A glutamate on a helix of the target, the large polyvalent protein-associated domain-containing protein from the Terrabacteria group, sits beside a leucine in an acidic site flanked by aspartate-bearing loops. A 75-residue minibinder faces this site with its second helix. Every structure and every effect on binding described here is predicted by computation, not measured.

Target sequence: MLTNEIVLKVFSDYLNRDTDFEVVLTSRGYTVMGFDNHRQDWNTVDYCPTPEALRDSLLNAYESFRELEITGGDRDLTEKEEAQIIEEQNALTALCEKEAAKCSS

Starting binder sequence: GLGRPALDFADRIKEFIAESEEDISPRDRVYLYNSARRLRRAVAAGDDADIRNVAQQVKNSGLGPYLRDYIRAIL

The two are predicted to dock like this:
Amino acid sequence: MLTNEIVLKVFSDYLNRDTDFEVVLTSRGYTVMGFDNHRQDWNTVDYCPTPEALRDSLLNAYESFRELEITGGDRDLTEKEEAQIIEEQNALTALCEKEAAKCSS
Amino acid sequence: GLGRPALDFADRIKEFIAESEEDISPRDRVYLYNSARRLRRAVAAGDDADIRNVAQQVKNSGLGPYLRDYIRAIL
Repeated sequence: MLTNEIVLKVFSDYLNRDTDFEVVLTSRGYTVMGFDNHRQDWNTVDYCPTPEALRDSLLNAYESFRELEITGGDRDLTEKEEAQIIEEQNALTALCEKEAAKCSS
Repeated sequence: GLGRPALDFADRIKEFIAESEEDISPRDRVYLYNSARRLRRAVAAGDDADIRNVAQQVKNSGLGPYLRDYIRAIL
């Protein structure tokens, strides 16, 4: 069964690289927060009441970060680059499912 | 439908990025590129609800005031 711990493990490498997104445990559960350094303020607060919601929130944050790494914000993605990020997101989802299967049956 | 105003908005977003390169962060430019791409995809799919969702998200961001006229044409 998918757990928050599995999700955080799977996304840990990404989270170590993206200094603009953090996962915080609040009284409402895990919360994904995106920080805008230009505004010096949080632009995103995404409450994740389930491990699936946390996974989906981190997949969206991952997409944004990968686009930033590829283009530097200097241009739009190509169709090939967009497809590559989708493949990366699918691989992260599959790893979550693989790890979750180890914990349930 | 909302196809024409959505394509106009996507075009304006790309113009705004070019005009404002040093005035907005690289992460903001990525957000705007993604928004324009999503608008065009929603138009191709005929998905007016997704067009409205993108406009609402941009409106709620710190970048909304720069694009207000185009957001109003959709919302």

At the outset, binder Val30 rests on that glutamate and leucine, Glu67 and Leu68, while binder Arg27, Arg29 and Arg37 form salt bridges with the site. Each design makes one replacement in the baseline, the best sequence so far, and is compared with it.

The first design, V30R, puts arginine in place of the helix 2 valine that lies against target Glu67 and Leu68. Predicted affinity is far lower, and the binder cannot be placed reliably on the target. Although a positive charge suits the acidic surroundings, the long side chain probably has no room here.

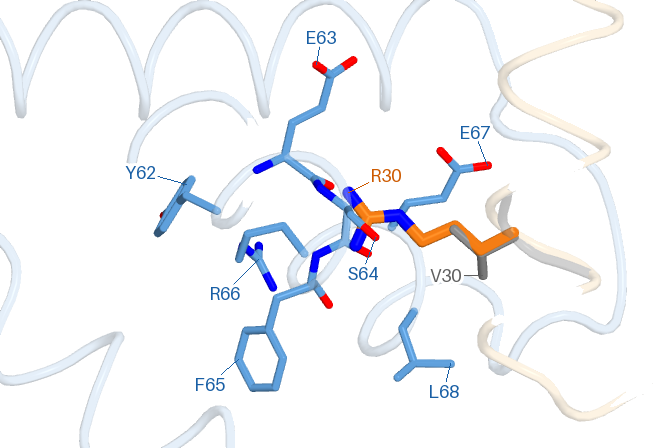
V30R laid onto the earlier design's pose near target Ser64, Glu67 and Leu68, with the old side chain gray, the new one orange and target residues blue. Only one of the repeated predictions is pictured each time, with dashes for its possible hydrogen bonds; only those that persist from model to model count as bonds in the text.

R37Y replaces a helix 2 arginine that forms salt bridges with target Glu67 and Asp76 and leans on Leu77 and Glu82. The replacement is predicted to be severely damaging. Tyrosine contacts only target Glu63, suggesting that the rigid ring cannot reproduce the polar link to the Asp76 loop.

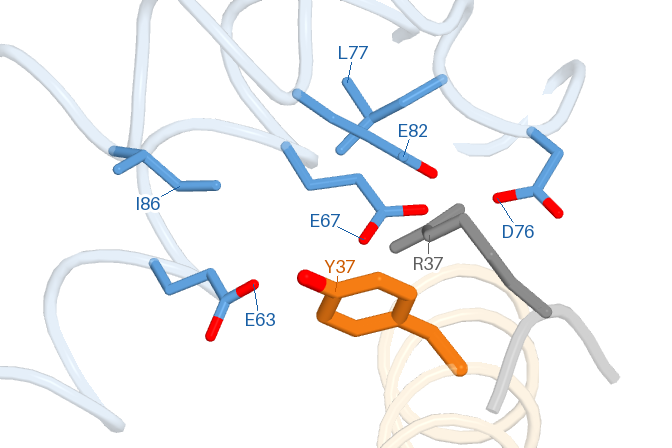
R37Y with target Glu63, Glu67, Asp76, Leu77 and Glu82.

R37S exchanges the same arginine, the partner of target Glu67 and Asp76, for a small polar residue. This design has lower predicted affinity. Serine only grazes target Glu82 and is probably too short to reach Asp76.

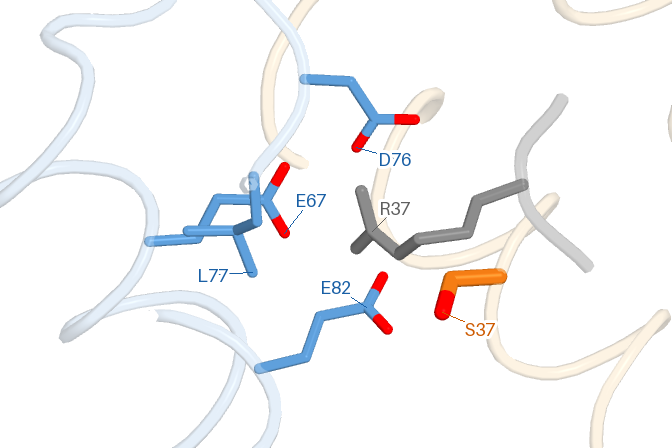
R37S with target Glu67, Asp76, Leu77 and Glu82.

V30Y introduces an aromatic ring where valine meets target Glu67 and Leu68. The predicted damage is large, and the starting sequence remains the baseline. No dependable binding arrangement emerges, which, as with arginine, points to a space too tight for a large residue.

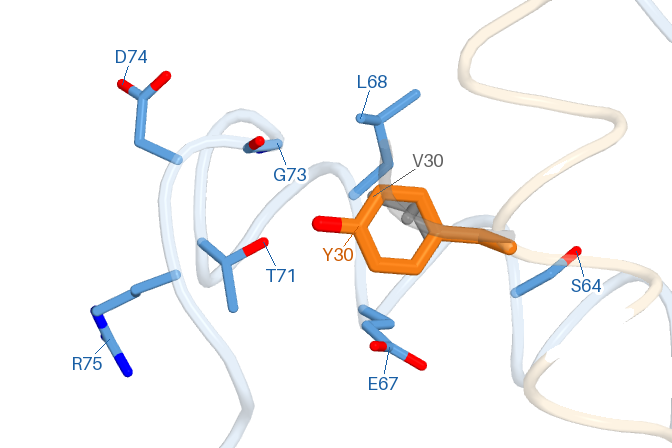
V30Y with target Ser64, Glu67, Leu68, Thr71 and Gly73.

V30A trims the valine facing target Glu67 and Leu68 to a methyl side chain. It is predicted to be advantageous and becomes the baseline. Alanine keeps both partners, binder Asn34 gains packing against target Glu63 and Ser64, and binder Arg27 shifts its packing from target Phe21 to Asp20. The smaller residue plausibly lets the helices sit closer together.

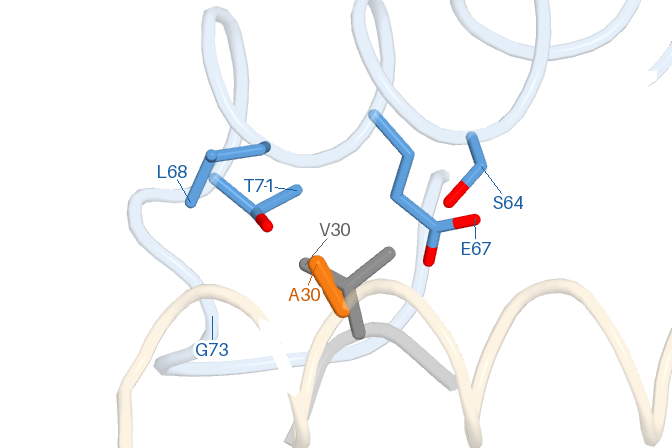
V30A with target Ser64, Glu67, Leu68, Thr71 and Gly73.

S61T adds a methyl group to a binder loop serine that only brushes target Asn43. Predicted affinity is about the same, so serine stays. Threonine lightly touches target Asp36, Arg39 and Asn43, and the backbone of binder Gly62 gains a hydrogen bond to Asp36. These peripheral contacts appear to add little.

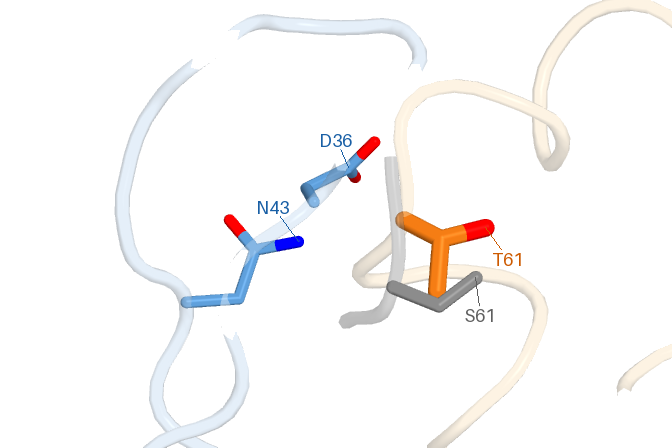
S61T beside target Asp36 and Asn43.

N34H alters the helix 2 asparagine that hydrogen-bonds to target Glu63 and lies against both Glu63 and Ser64. The replacement is predicted to be damaging. Histidine keeps the packing without the hydrogen bond, and binder Gly62 again bonds to target Asp36. The ring may be too bulky for the gap between the helices.

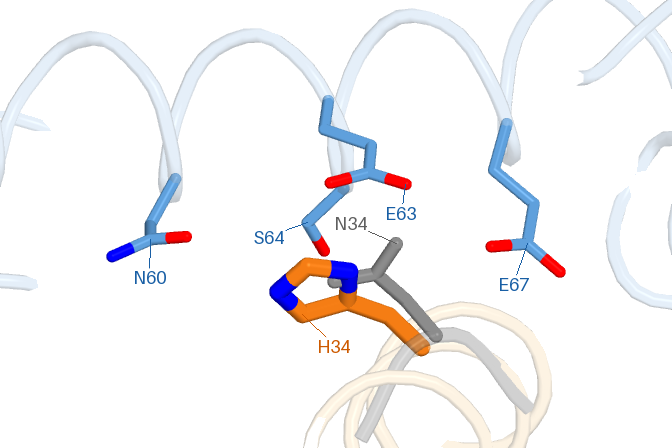
N34H with target Asn60, Glu63, Ser64 and Glu67.

A30G removes the methyl group that rests on target Glu67 and Leu68. Predicted affinity is much lower. Glycine makes only faint contact with target Glu67 and Gly73, and a backbone hydrogen bond from binder Gly62 to target Asp36 does not compensate. Lost packing and a more flexible helix are both likely contributors.

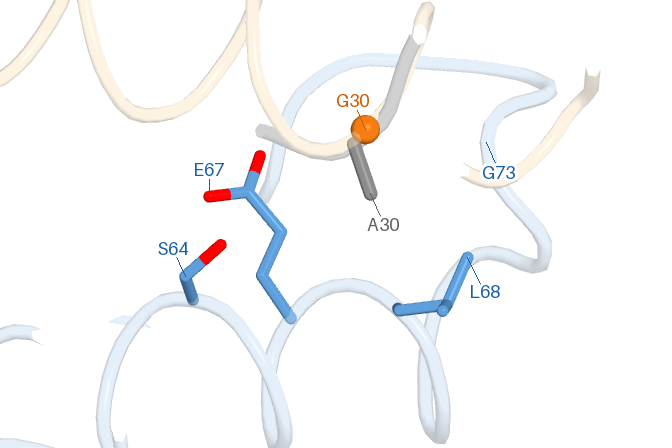
A30G with target Ser64, Glu67, Leu68 and Gly73.

P26N replaces a proline early in helix 2 that skims target Leu68, Gly72 and Gly73. It is predicted to be tolerated but is not carried forward. Asparagine settles against target Gly72, while binder Arg29 loses its salt bridge to target Asp74. The two effects may cancel, or both may be minor.

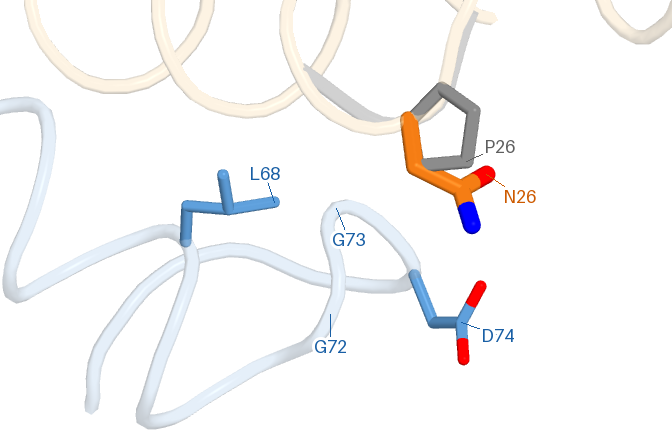
P26N with target Leu68, Gly72, Gly73 and Asp74.

R38L substitutes leucine for the helix 2 arginine lying against target Asn60. The result is lower predicted affinity. Leucine scarcely reaches target Glu63, and binder Asn34 loses its hydrogen bond to that glutamate. A long, positive side chain probably suits this polar, acidic surface better than a shorter hydrophobic one.

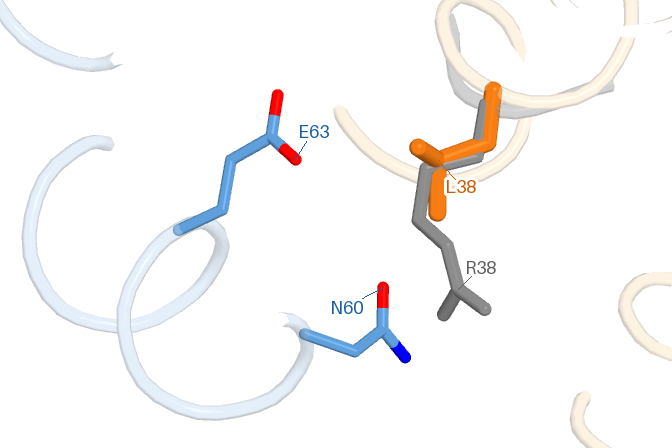
R38L beside target Asn60 and Glu63.

N34T places threonine at the asparagine that contacts target Ser64 and hydrogen-bonds to Glu63. Predicted affinity is higher, and the baseline becomes V30A/N34T. Threonine still packs against both residues and now hydrogen-bonds to target Glu67 through its side chain and backbone. Binder Arg37 adds a salt bridge to target Glu63, and binder Arg27 moves its packing from target Asp20 back to Phe21. The compact side chain, the new bonds or both could account for the gain.

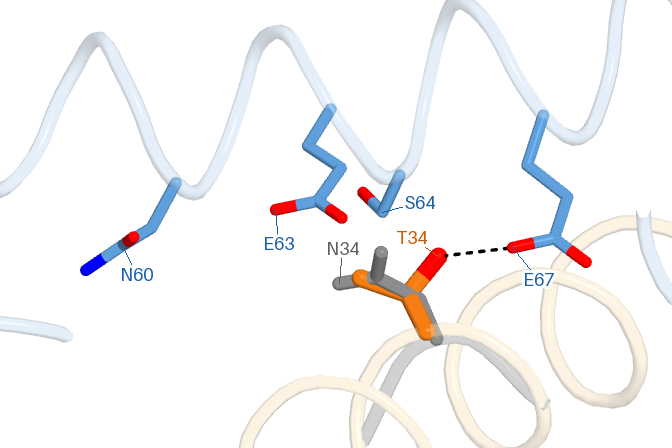
N34T with target Asn60, Glu63, Ser64 and Glu67.

T34S takes the methyl group from that threonine, which touches target Glu63 and Ser64 and bonds to Glu67. The replacement is predicted to be tolerated, and threonine is retained. Serine keeps only the Ser64 contact, while packing appears between binder Arg27 and target Asp20 and Ser64, and between binder Tyr31 and target Phe21. Since the Glu67 bonds vanish at no evident cost, small size may be what matters most here.

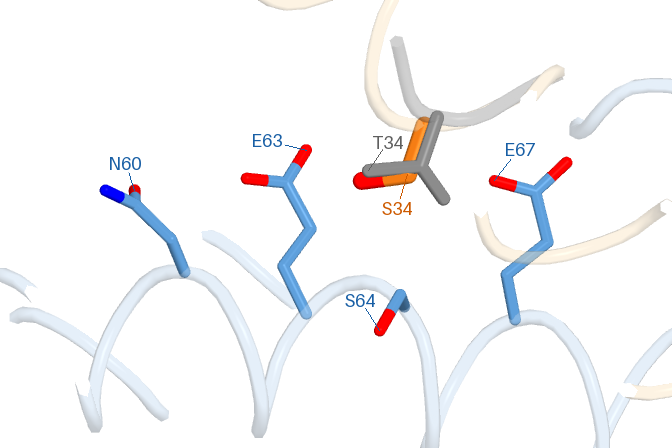
T34S with target Asn60, Glu63, Ser64 and Glu67.

K14L removes the charge of a helix 1 lysine that forms a salt bridge with target Asp76. Predicted affinity is essentially unchanged, as is the baseline. Leucine has no persistent target contact. The bridge seems dispensable, perhaps because binder Arg37 also engages Asp76.

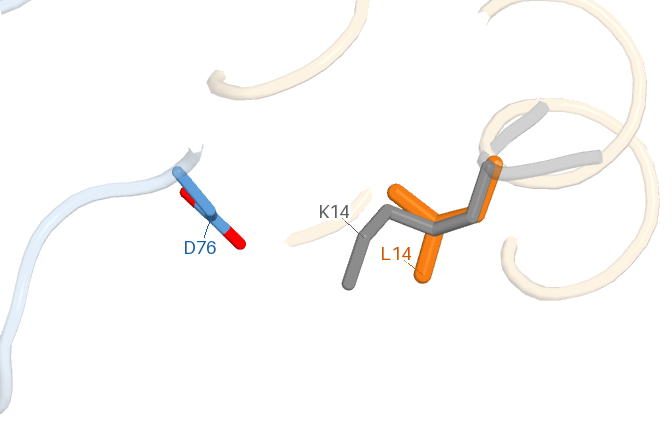
K14L beside target Asp76.

Q57F swaps a helix 3 glutamine, hydrogen-bonded to Asp46 on a target strand, for phenylalanine. This is predicted to be damaging. The ring lies against target Phe21 and Val45, and binder Arg27 regains packing with target Asp20, but the hydrogen bond is gone. Hydrophobic contact apparently cannot stand in for polar pairing with this strand.

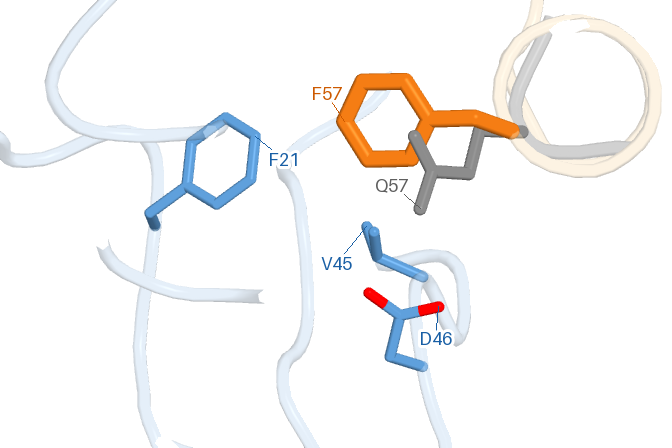
Q57F with target Phe21, Val45 and Asp46.

A30G, now made with binder Thr34 present, again strips the methyl that contacts target Glu67 and Leu68. It is predicted to be strongly damaging. Glycine only brushes target Ser64, Glu67 and Gly73. Among other shifts, binder Arg37 trades its bridge to target Glu63 for one to Glu82, and binder Asp28 nears the like-charged target Asp36. The methyl seems necessary in both backgrounds.

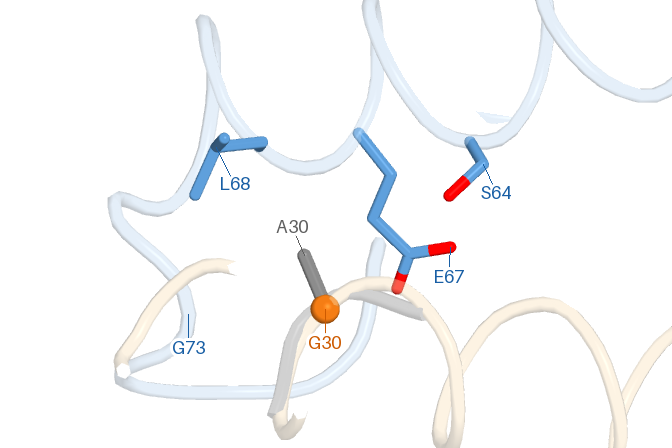
A30G among target Ser64, Glu67, Leu68 and Gly73.

A30S adds a hydroxyl to the same alanine against target Glu67 and Leu68. Predicted affinity is lower, although serine preserves both contacts and hydrogen-bonds to the target backbone at Ser64 and Leu68. These bonds may not repay the cost of taking a hydroxyl out of water, and serine also favors helices less than alanine does.

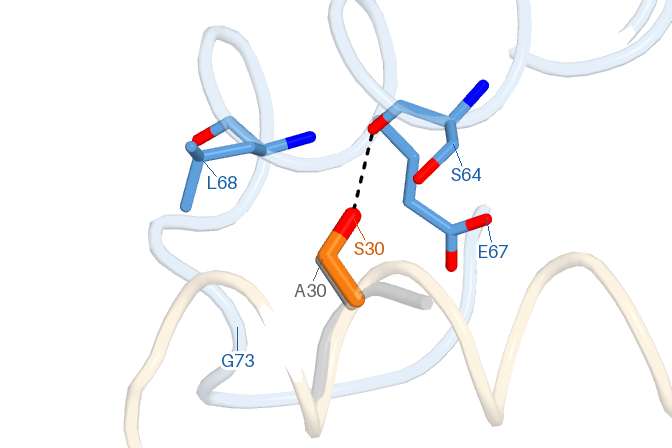
A30S with target Ser64, Glu67, Leu68 and Gly73.

R37N shortens and neutralizes the arginine that now bridges to target Glu63, Glu67 and Asp76 and rests on Leu77 and Glu82. The replacement is predicted to be tolerated, with arginine staying in the baseline. Asparagine hydrogen-bonds to Asp76 and lies against Glu82. Keeping a polar link to Asp76 may distinguish it from tyrosine and serine, although those were assessed in the starting sequence, so the comparison is indirect.

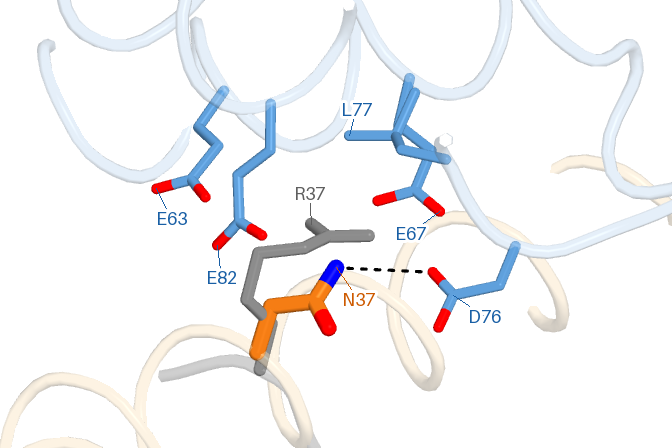
R37N with target Glu63, Glu67, Asp76, Leu77 and Glu82.

Q57N removes one methylene from the helix 3 glutamine that bonds to target Asp46. It is predicted to be advantageous and joins the baseline. Asparagine keeps the Asp46 hydrogen bond and adds one to the backbone of target Val45, while binder Asn53 also bonds to Asp46. The shorter amide probably aligns better with the strand.

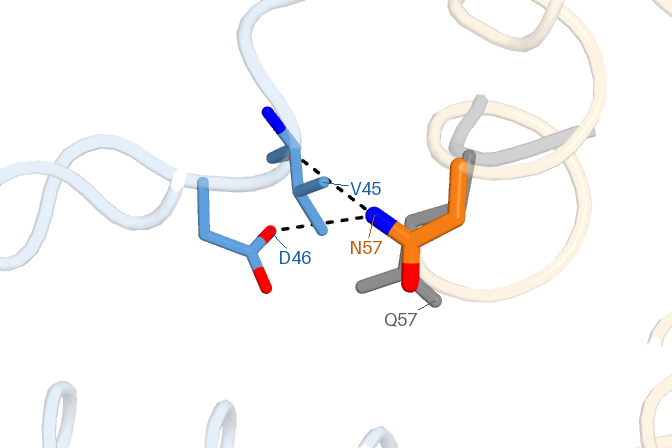
Q57N beside target Val45 and Asp46.

S61T is made on this new baseline, where the loop serine lightly touches target Asp36 and Asn43. Predicted affinity hardly moves, and serine is kept. Threonine makes only glancing contact with those residues and target Arg39, consistent with a position at the rim of the interface.

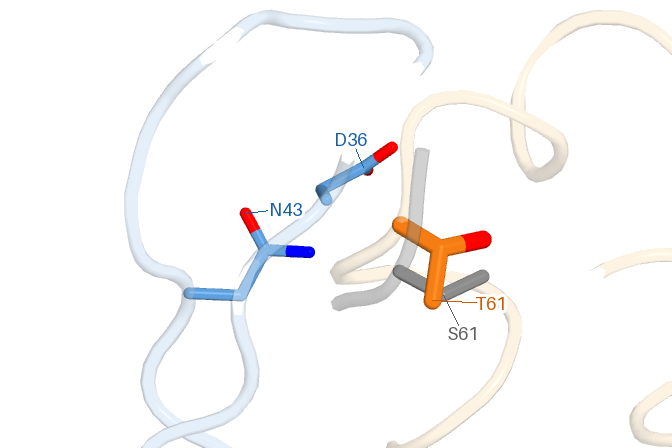
S61T with target Asp36 and Asn43.

The best design of the series is V30A/N34T/Q57N. Its predicted affinity is far higher than that of the starting sequence, and its interface is modelled with confidence.

Final binder sequence: GLGRPALDFADRIKEFIAESEEDISPRDRAYLYTSARRLRRAVAAGDDADIRNVAQNVKNSGLGPYLRDYIRAIL

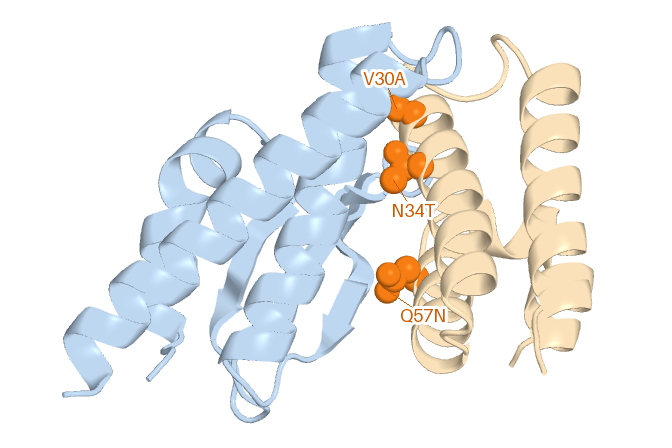
The whole final complex, with the target pale blue, the binder pale orange and the side chains of V30A/N34T/Q57N as orange spheres.

The predictions favor a binder whose second helix fits closely against the target helix bearing Glu63, Ser64, Glu67 and Leu68. Binder position 30 is the most selective of those varied and prefers alanine: valine and serine do less well, and glycine, arginine and tyrosine fare far worse. Position 34 favors a small hydroxyl residue, threonine or serine, over asparagine or histidine. On helix 3, position 57 favors a short amide that can hydrogen-bond to target Val45 and Asp46.

Around this center, the predictions favor polar or positive side chains. Binder position 37 does best with a residue that bonds to target Asp76, either arginine or asparagine, and position 38 prefers arginine to leucine. The final model also pairs binder Arg27 with target Asp18 and Asp20, binder Arg29 with target Asp74, and binder Arg41 with target Glu63, and rests binder Tyr33 on target Arg75 and Asp76, though no design tests these positions. Binder positions 14, 26 and 61 accept the replacements tried. The features to avoid are bulk or glycine at position 30, rings at positions 34, 37 and 57, and a side chain at position 37 too short to reach the target loop.